# Tuning a nanobody against a bacterial acylphosphatase

The surface this nanobody covers on bacterial acylphosphatase consists mainly of a helix and the exposed edge of a beta sheet beside it. The edge strand offers backbone groups for hydrogen bonding, while the helix presents isoleucines alongside acidic side chains. Whether each change raises or lowers binding is a computational prediction, as is every structure, and no measurement has confirmed them.

Target sequence: MTDRTARRLRIHGRVQGVWFRAWTLETAQALGLDGWVRNRTDGTVEALAVGTPDDIEKLIAACHEGPPAAKVVRIEVEEAKGIVPRGFTKKPTV

Starting nanobody: DVQLVESGGGLVQAGGSLRLSCAASGFTLSDYFTYWGRQAPGKGREWVSGISQKGGILYYASSVKGRFTISRDNAKNTLYLQMNNLKPEDTALYYCATAERLLHRSEDDFRYWGQGTQVTVSS

Structure prediction before any mutation:
């Protein structure tokens, strides 16, 4: 059995224009997670993280603190299913 | 004397609303990730919503997102679940539980459990 799962995050607060996506990318890559991060036109940051539950929890905790200029108000977490290439990337704003 | 006591269940018609409460005694809820789960007859347990120690990380199952809202009042040491637009498939025994982490893999990850409150949604 693999210990691989997927979670979708929606990050609310002052999270755009504060290097949040770059910071998330670097953190996810250091954790060995696959997936992506993007801005949403509603002002939130959205991410898909694929990997072990422990590593995804580390990413969620790190995103809750965020880079110094960010003020994260809340993170909504959902179960997700999806096939993603190995690696963590930035995706265009939608 | 550690205890979790759920209340607020009952019979409601489809489309209606209920608010569940889970009052904790003997320990502090905000020291834990706290969850609402449910179990319908003949089905496995489903975790429907959860909230982190500080309240900044929220979990919702896809089946309830947009209809249910979790909250916690730390001064009252009480967890809530506001359930709107209820459907017959929401019929279940609803219970609260505490965990040390958000992404748990077994019931062994939970420390304290309530006995549950029944929610029945008529069509």
């Amino acid at each position: 059995m693999t210990d691989r799962t997927a979670r979708r995050l929606r990050i609310h607060g002052r999270v755009q224009g504060v290097w949040f996506r770059a910071w998330t990318l670097e953190t996810a890559q250091a954790l060995g997670l696959d997936g992506w991060v993007r801005n949403r036109t509603d002002g939130t940051v959205e991410a898909l993280a694929v990997g072990t539950p422990d590593d995804i929890e580390k990413l969620i905790a790190a995103c809750h603190e965020g880079p110094p200029a960010a003020k994260v108000v809340r993170i909504e977490v959902e179960e997700a299913k999806g096939i993603v290439p190995r690696g963590f990337t930035k995706k265009p704003t939608v | 004397d550690v205890q979790l006591v759920e209340s607020g269940g009952g019979l409601v018609q489809a489309g209606g609303s209920l608010r569940l409460s889970c009052a904790a005694s003997g320990f502090t809820l905000s020291d834990y990730f706290t969850y609402w789960g449910r179990q319908a007859p003949g089905k496995g347990r489903e975790w429907v919503s959860g909230i982190s120690q500080k309240g900044g990380i929220l979990y919702y199952a896809s089946s309830v997102k947009g209809r249910f809202t979790i909250s916690r009042d730390n001064a009252k040491n009480t967890l809530y679940l506001q359930m709107n637009n209820l459907k017959p498939e929401d019929t279940a025994l609803y219970y609260c539980a505490t965990a040390e982490r958000l992404l748990h893999r077994s019931e062994d990850d939970f420390r304290y459990w309530g006995q549950g409150t029944q929610v029945t949604v008529s069509s």

Residues are numbered sequentially along each chain, not by an antibody scheme. In the starting model, the nanobody's CDR2 region runs along the sheet edge, where its G56, L58 and Y60 form backbone hydrogen bonds with target I75 and V77. Its CDR3 loop meets the helix through R101, L102 and L103. Each design is built from, and compared with, the best so far, called the reference.

Design 1. Changing I to L at position 57 and Y to A at position 59, both in CDR2, is computed to be unfavorable. In the reference, binder I57 rests against target I60 and H64, while Y59 only grazes target V77 and E79. The variant has no reliable bound model, so its contacts are unknown and neither change can be singled out.

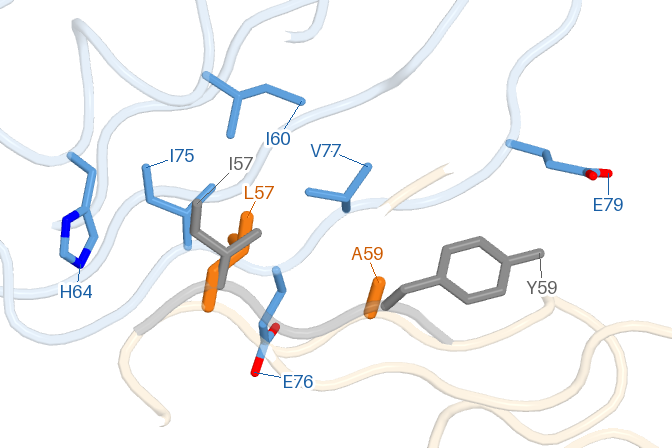
I to L at 57 and Y to A at 59, overlaid on the reference pose near target I60, H64, V77 and E79, with old side chains gray, new ones orange and target residues blue. Throughout, dashed lines are the polar contacts of just the one model drawn; a bond that most other predictions lack is treated as absent in the text.

Design 2. L to V at position 58 in CDR2, with L to H at position 102 in CDR3, is computed to be unfavorable. Binder L58 pairs with the target's edge strand, and L102 lies against target E57 while hydrogen bonding to it through the backbone. A polar histidine may fit there less well than leucine, but the variant cannot be placed confidently enough to tell.

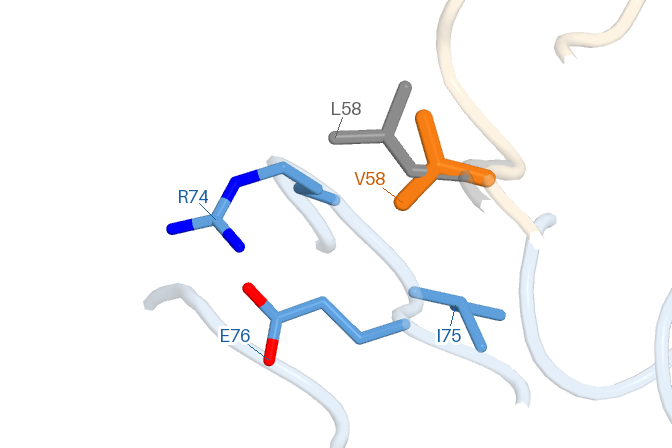
L to V at 58, beside target R74, I75 and E76.

Design 3. Two CDR3 changes, L to I at position 102 and R to Y at position 105, are computed to be unfavorable. Binder R105 forms a salt bridge with target D3, which neutral tyrosine cannot do, and isoleucine alters the shape presented to target E57. Either could matter, and no dependable pose emerges. The starting nanobody remains the reference.

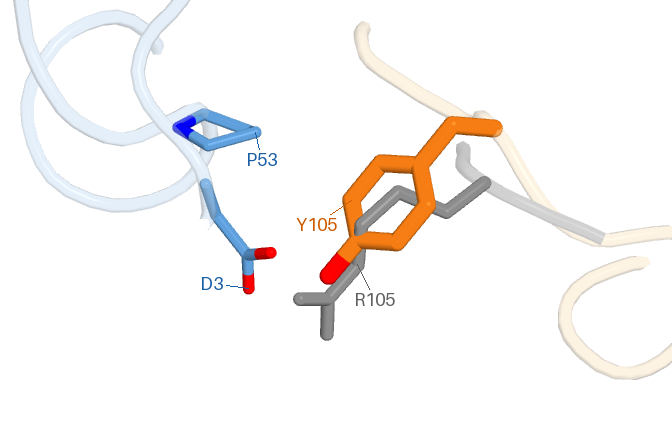
R to Y at 105, with target D3 and P53.

Design 4. T to A at position 34 in CDR1 and H to P at position 104 in CDR3 are together computed to be favorable. Neither position holds a steady target contact before or after, although binder L58 gains packing against target E76. Proline restricts the backbone and might steady CDR3, but its effect cannot be separated from the alanine's. Both changes are carried forward.

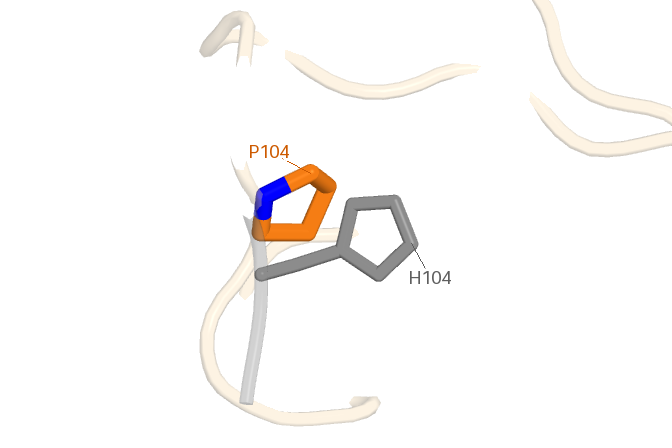
H to P at 104, with no target residue close enough to draw.

Design 5. On its own, F to V at position 33 in CDR1 is computed to be favorable. Neither side chain makes steady contact with the target, and binder Y59 loses its packing on target V77 and its hydrogen bond to target E79. The contacts do not explain the gain. V33 joins the reference.

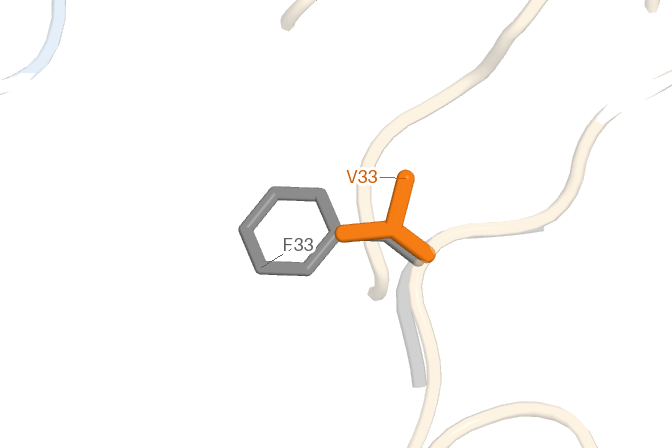
F to V at 33, with no target residue near enough to show.

Design 6. Shortening two CDR3 side chains, L to A at position 102 and L to V at position 103, is computed to be unfavorable. In the reference, both leucines touch target E57, with L102 also reaching target I60 and L103 reaching target I56. The smaller residues still meet E57, and valine picks up target P53, but both isoleucine contacts and the backbone hydrogen bond from position 102 disappear. Leucine's length probably helps cover the helix's hydrophobic patch.

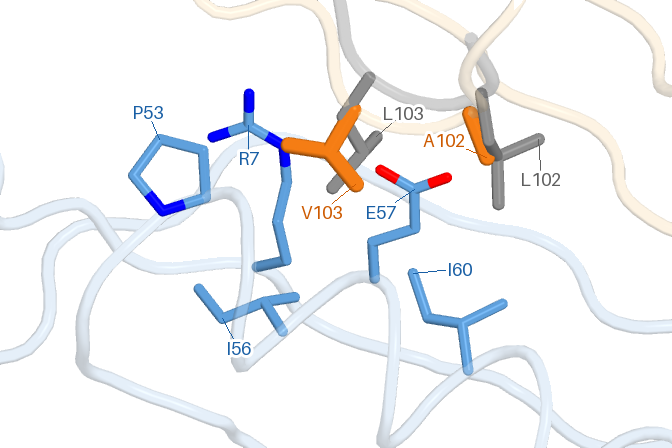
L to A at 102 and L to V at 103, facing target P53, I56, E57 and I60.

Design 7. The pairing of I to L at position 57 with L to R at position 58 is computed to be strongly unfavorable. Binder I57 normally sits against target I60 and H64, and L58 against target E76. Arginine might seem a natural partner for that glutamate, yet no convincing bound arrangement is found. Both designs containing L57 fare poorly, though neither tests it alone.

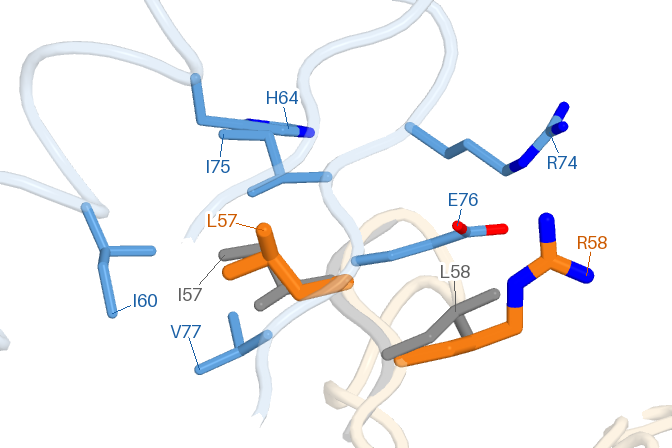
I to L at 57 and L to R at 58, overlaid on the reference pose near target I60, H64, R74 and E76.

Design 8. With Y to L at position 59 and L to H at position 102, the result is computed to be strongly unfavorable. In this reference, binder Y59 lies against target E78 and E79, and L102 against target E57 and I60. The new contacts cannot be modelled with confidence. As in design 2, histidine may suit the hydrophobic patch poorly, but a second change again clouds the cause.

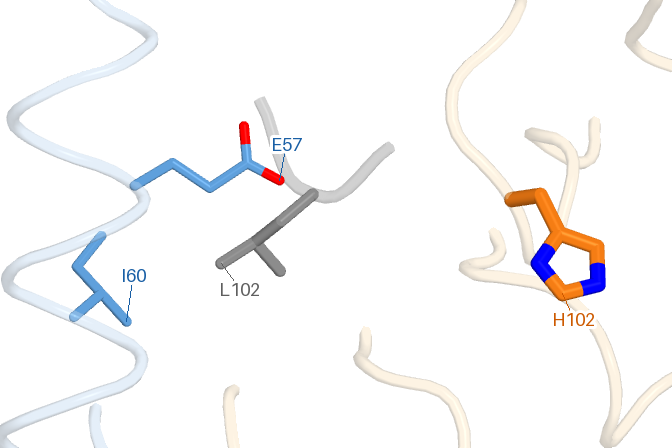
L to H at 102, overlaid on the reference pose beside target E57 and I60.

Design 9. A single change, L to F at position 103, is computed to be strongly unfavorable. Binder L103 nestles against target I56 and E57, whereas the phenylalanine variant has no trustworthy pose. Both side chains are hydrophobic, so shape is the likely problem: a broad, rigid ring may not fit where leucine does.

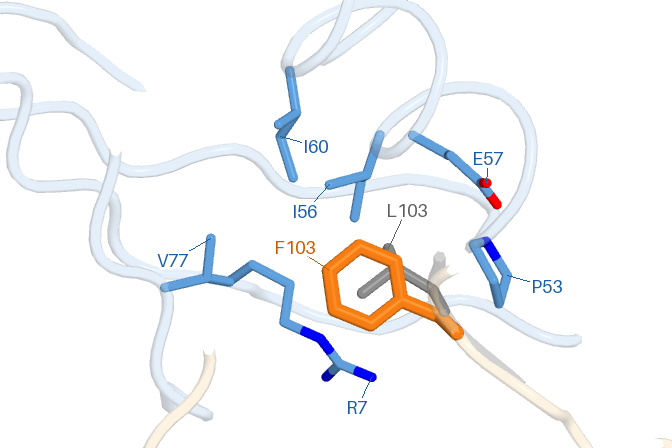
L to F at 103, among target R7, P53, I56, E57 and I60.

Design 10. Adding two aromatic rings to CDR2, G to F at position 56 and L to Y at position 58, is computed to be unfavorable. The backbone bonds to target I75 and V77 survive. Binder F56 now touches target H64 while binder I57 loses that contact, and Y58 leans on target R74 where leucine met E76. The rings appear to trade existing contacts for less useful ones.

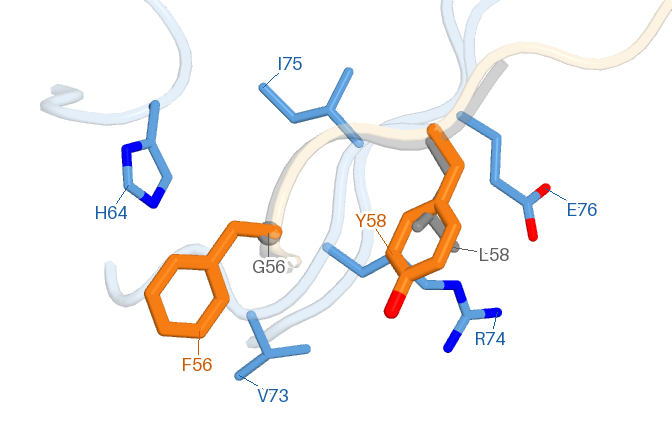
G to F at 56 and L to Y at 58, near target H64, R74, I75 and E76.

Design 11. L to F at position 58 plus L to K at position 102 is computed to be strongly unfavorable. The changes replace the leucine beside target E76 with a bulky ring, and the one beside target E57 and I60 with a charged chain. Lysine could in principle pair with E57, but it may be a poor neighbor for I60. Without a credible pose, the cause stays open.

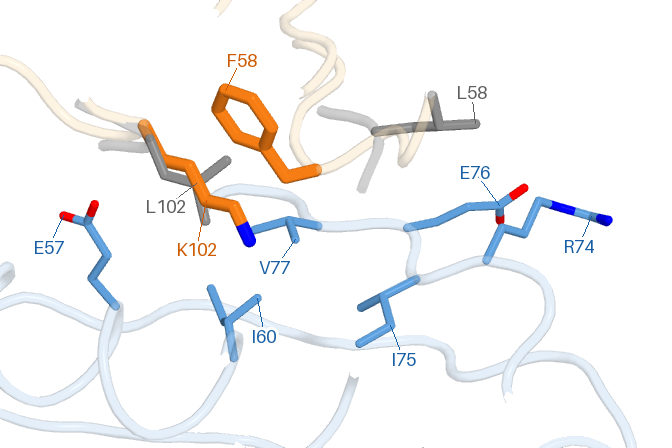
L to F at 58 and L to K at 102, overlaid on the reference pose near target E57, I60, R74 and E76.

Design 12. Changing only R to L at position 101 in CDR3 is computed to be unfavorable. Arginine forms salt bridges with both D54 and E57 on the target helix, while leucine merely brushes E57. The loss of charge pairing is the likely cost.

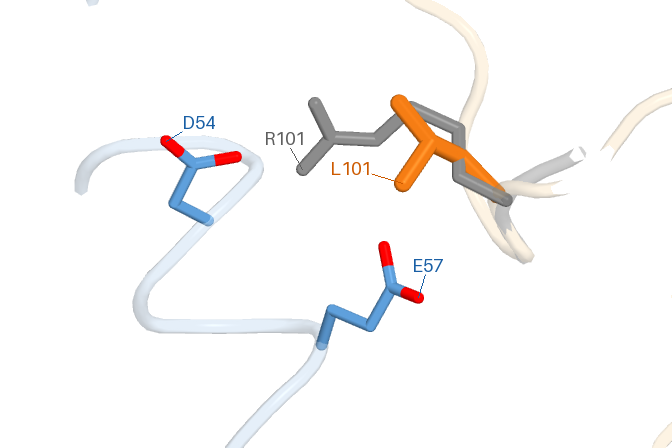
R to L at 101, opposite target D54 and E57.

Design 13. In CDR2, K to D at position 54 and Y to V at position 59 are computed to be favorable. Binder K54 has no steady target contact, and the aspartate replacing it lightly touches target H64. At position 59, packing shifts from target E78 and E79 to target V77, and elsewhere binder L103 gains a contact with target R7. Valine suits beta strands and hydrophobic neighbors, which may help, although the charge reversal could also contribute. Both changes enter the reference.

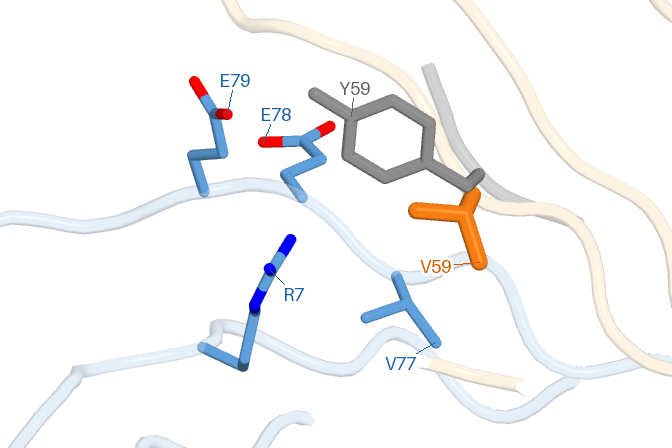
Y to V at 59, with target R7, V77, E78 and E79.

Design 14. Reversing a charge with R to E at position 101 is computed to be strongly unfavorable. The arginine bridges target D54 and E57 and also packs against E57, while the glutamate variant cannot be reliably positioned. Repulsion from the two acids would explain why this appears more costly than neutral leucine.

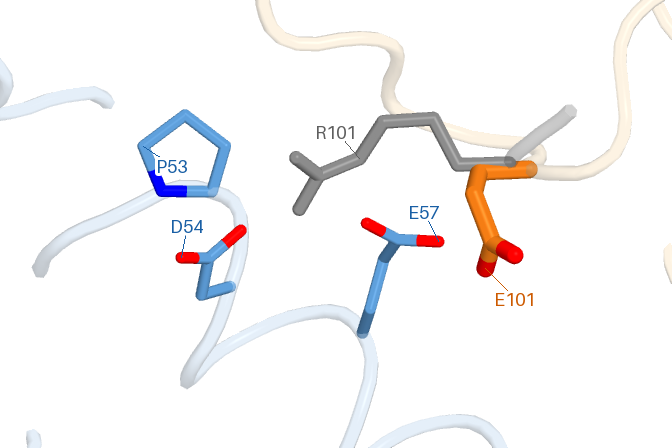
R to E at 101, overlaid on the reference pose near target P53, D54 and E57.

Design 15. S to G at position 30 in CDR1, with E to Q at position 100 in CDR3, is computed to be roughly neutral. Neither position engages the target steadily in either design. Binder L103 loses its contact with target R7 at no evident net cost. The changes are not kept.

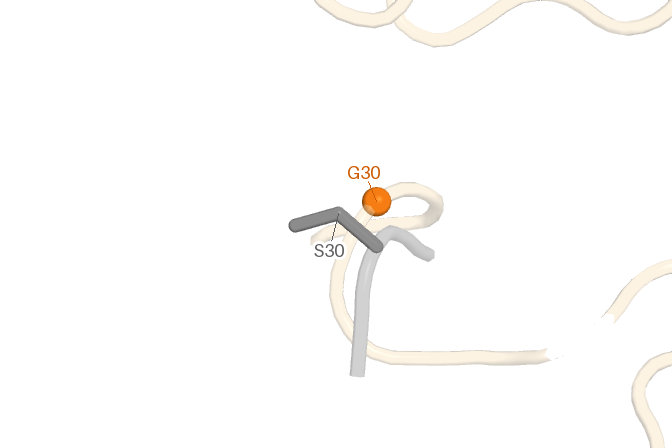
S to G at 30, with no target residue within drawing range.

Design 16. The combination of L to I at position 58 and R to P at position 105 is computed to be unfavorable. Binder I58 keeps the backbone bonds to the edge strand and touches target R74, and binder I57 gains packing on target I75. Proline, however, loses the arginine's salt bridges to target D3 and D54. That loss plausibly outweighs the added packing and would fit design 3, though neither design isolates position 105.

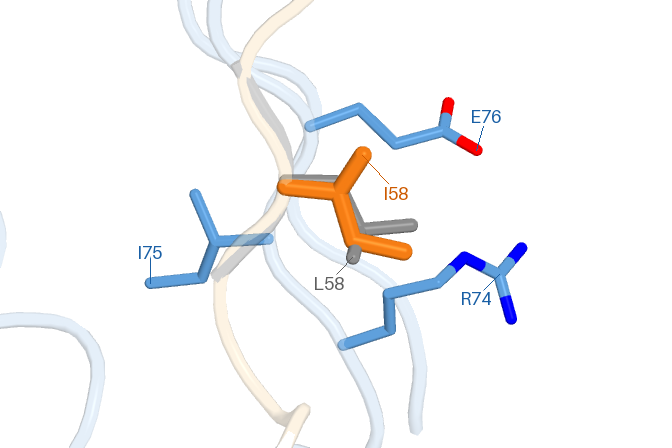
L to I at 58, alongside target R74, I75 and E76.

Design 17. R to L at position 101, now made in the reference carrying binder D54 and V59, is again computed to be unfavorable. The salt bridges to target D54 and E57 give way to a glancing contact with E57. Elsewhere, binder I57 gains target I75 and binder L103 loses target R7. The repeated result supports a role for positive charge here.

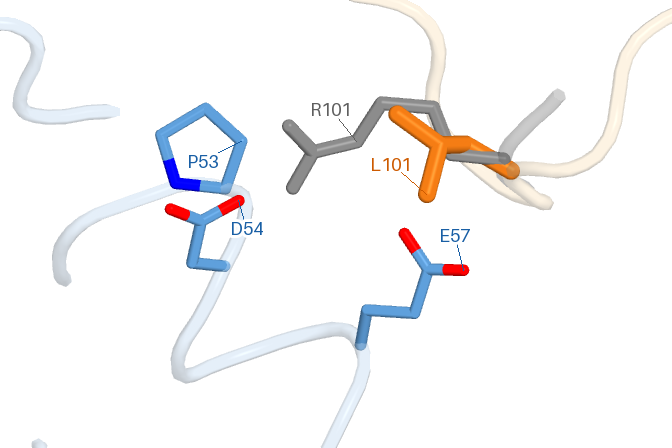
R to L at 101, near target P53, D54 and E57.

The best design overall is design 13. It carries F to V at position 33, T to A at 34, K to D at 54, Y to V at 59 and H to P at 104. Together these changes are computed to be strongly favorable relative to the start, and the interface is predicted with moderate confidence.

Final nanobody: DVQLVESGGGLVQAGGSLRLSCAASGFTLSDYVAYWGRQAPGKGREWVSGISQDGGILVYASSVKGRFTISRDNAKNTLYLQMNNLKPEDTALYYCATAERLLPRSEDDFRYWGQGTQVTVSS

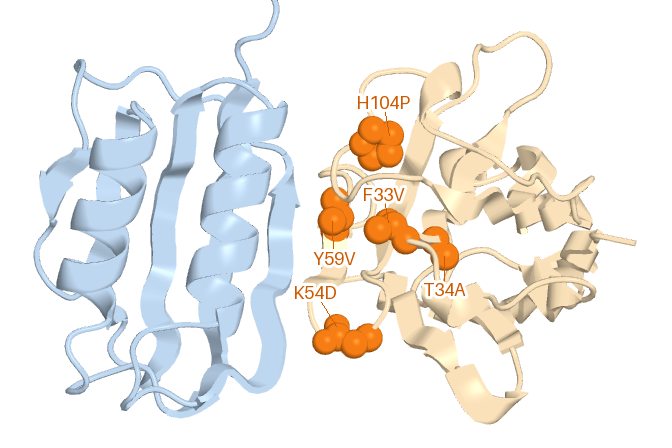
The whole final complex, with the target pale blue, the binder pale orange and side chains that differ from the start shown as orange spheres.

Against this target, the predictions favor a binder that pairs with the sheet edge while covering the helix. Binder G56, L58 and Y60 supply backbone hydrogen bonds to target I75 and V77, and I57 covers target I60 and H64. The best design adds a compact valine at 59 against target V77, together with aspartate at binder position 54. No design replacing G56, I57 or L58 is favored, although those replacements always come with a second change.

At the helix, the predictions favor arginines at binder positions 101 and 105 to meet target D3, D54 and E57, and leucines at 102 and 103 to reach target I60 and I56. Away from direct contact, they favor valine at 33 and the pairing of alanine at 34 with proline at 104. The clearest things to avoid are leucine or glutamate at 101 and phenylalanine at 103. Paired changes also argue, less firmly, against shortening the CDR3 leucines, putting a polar or charged side chain at 102, or giving up the arginine at 105.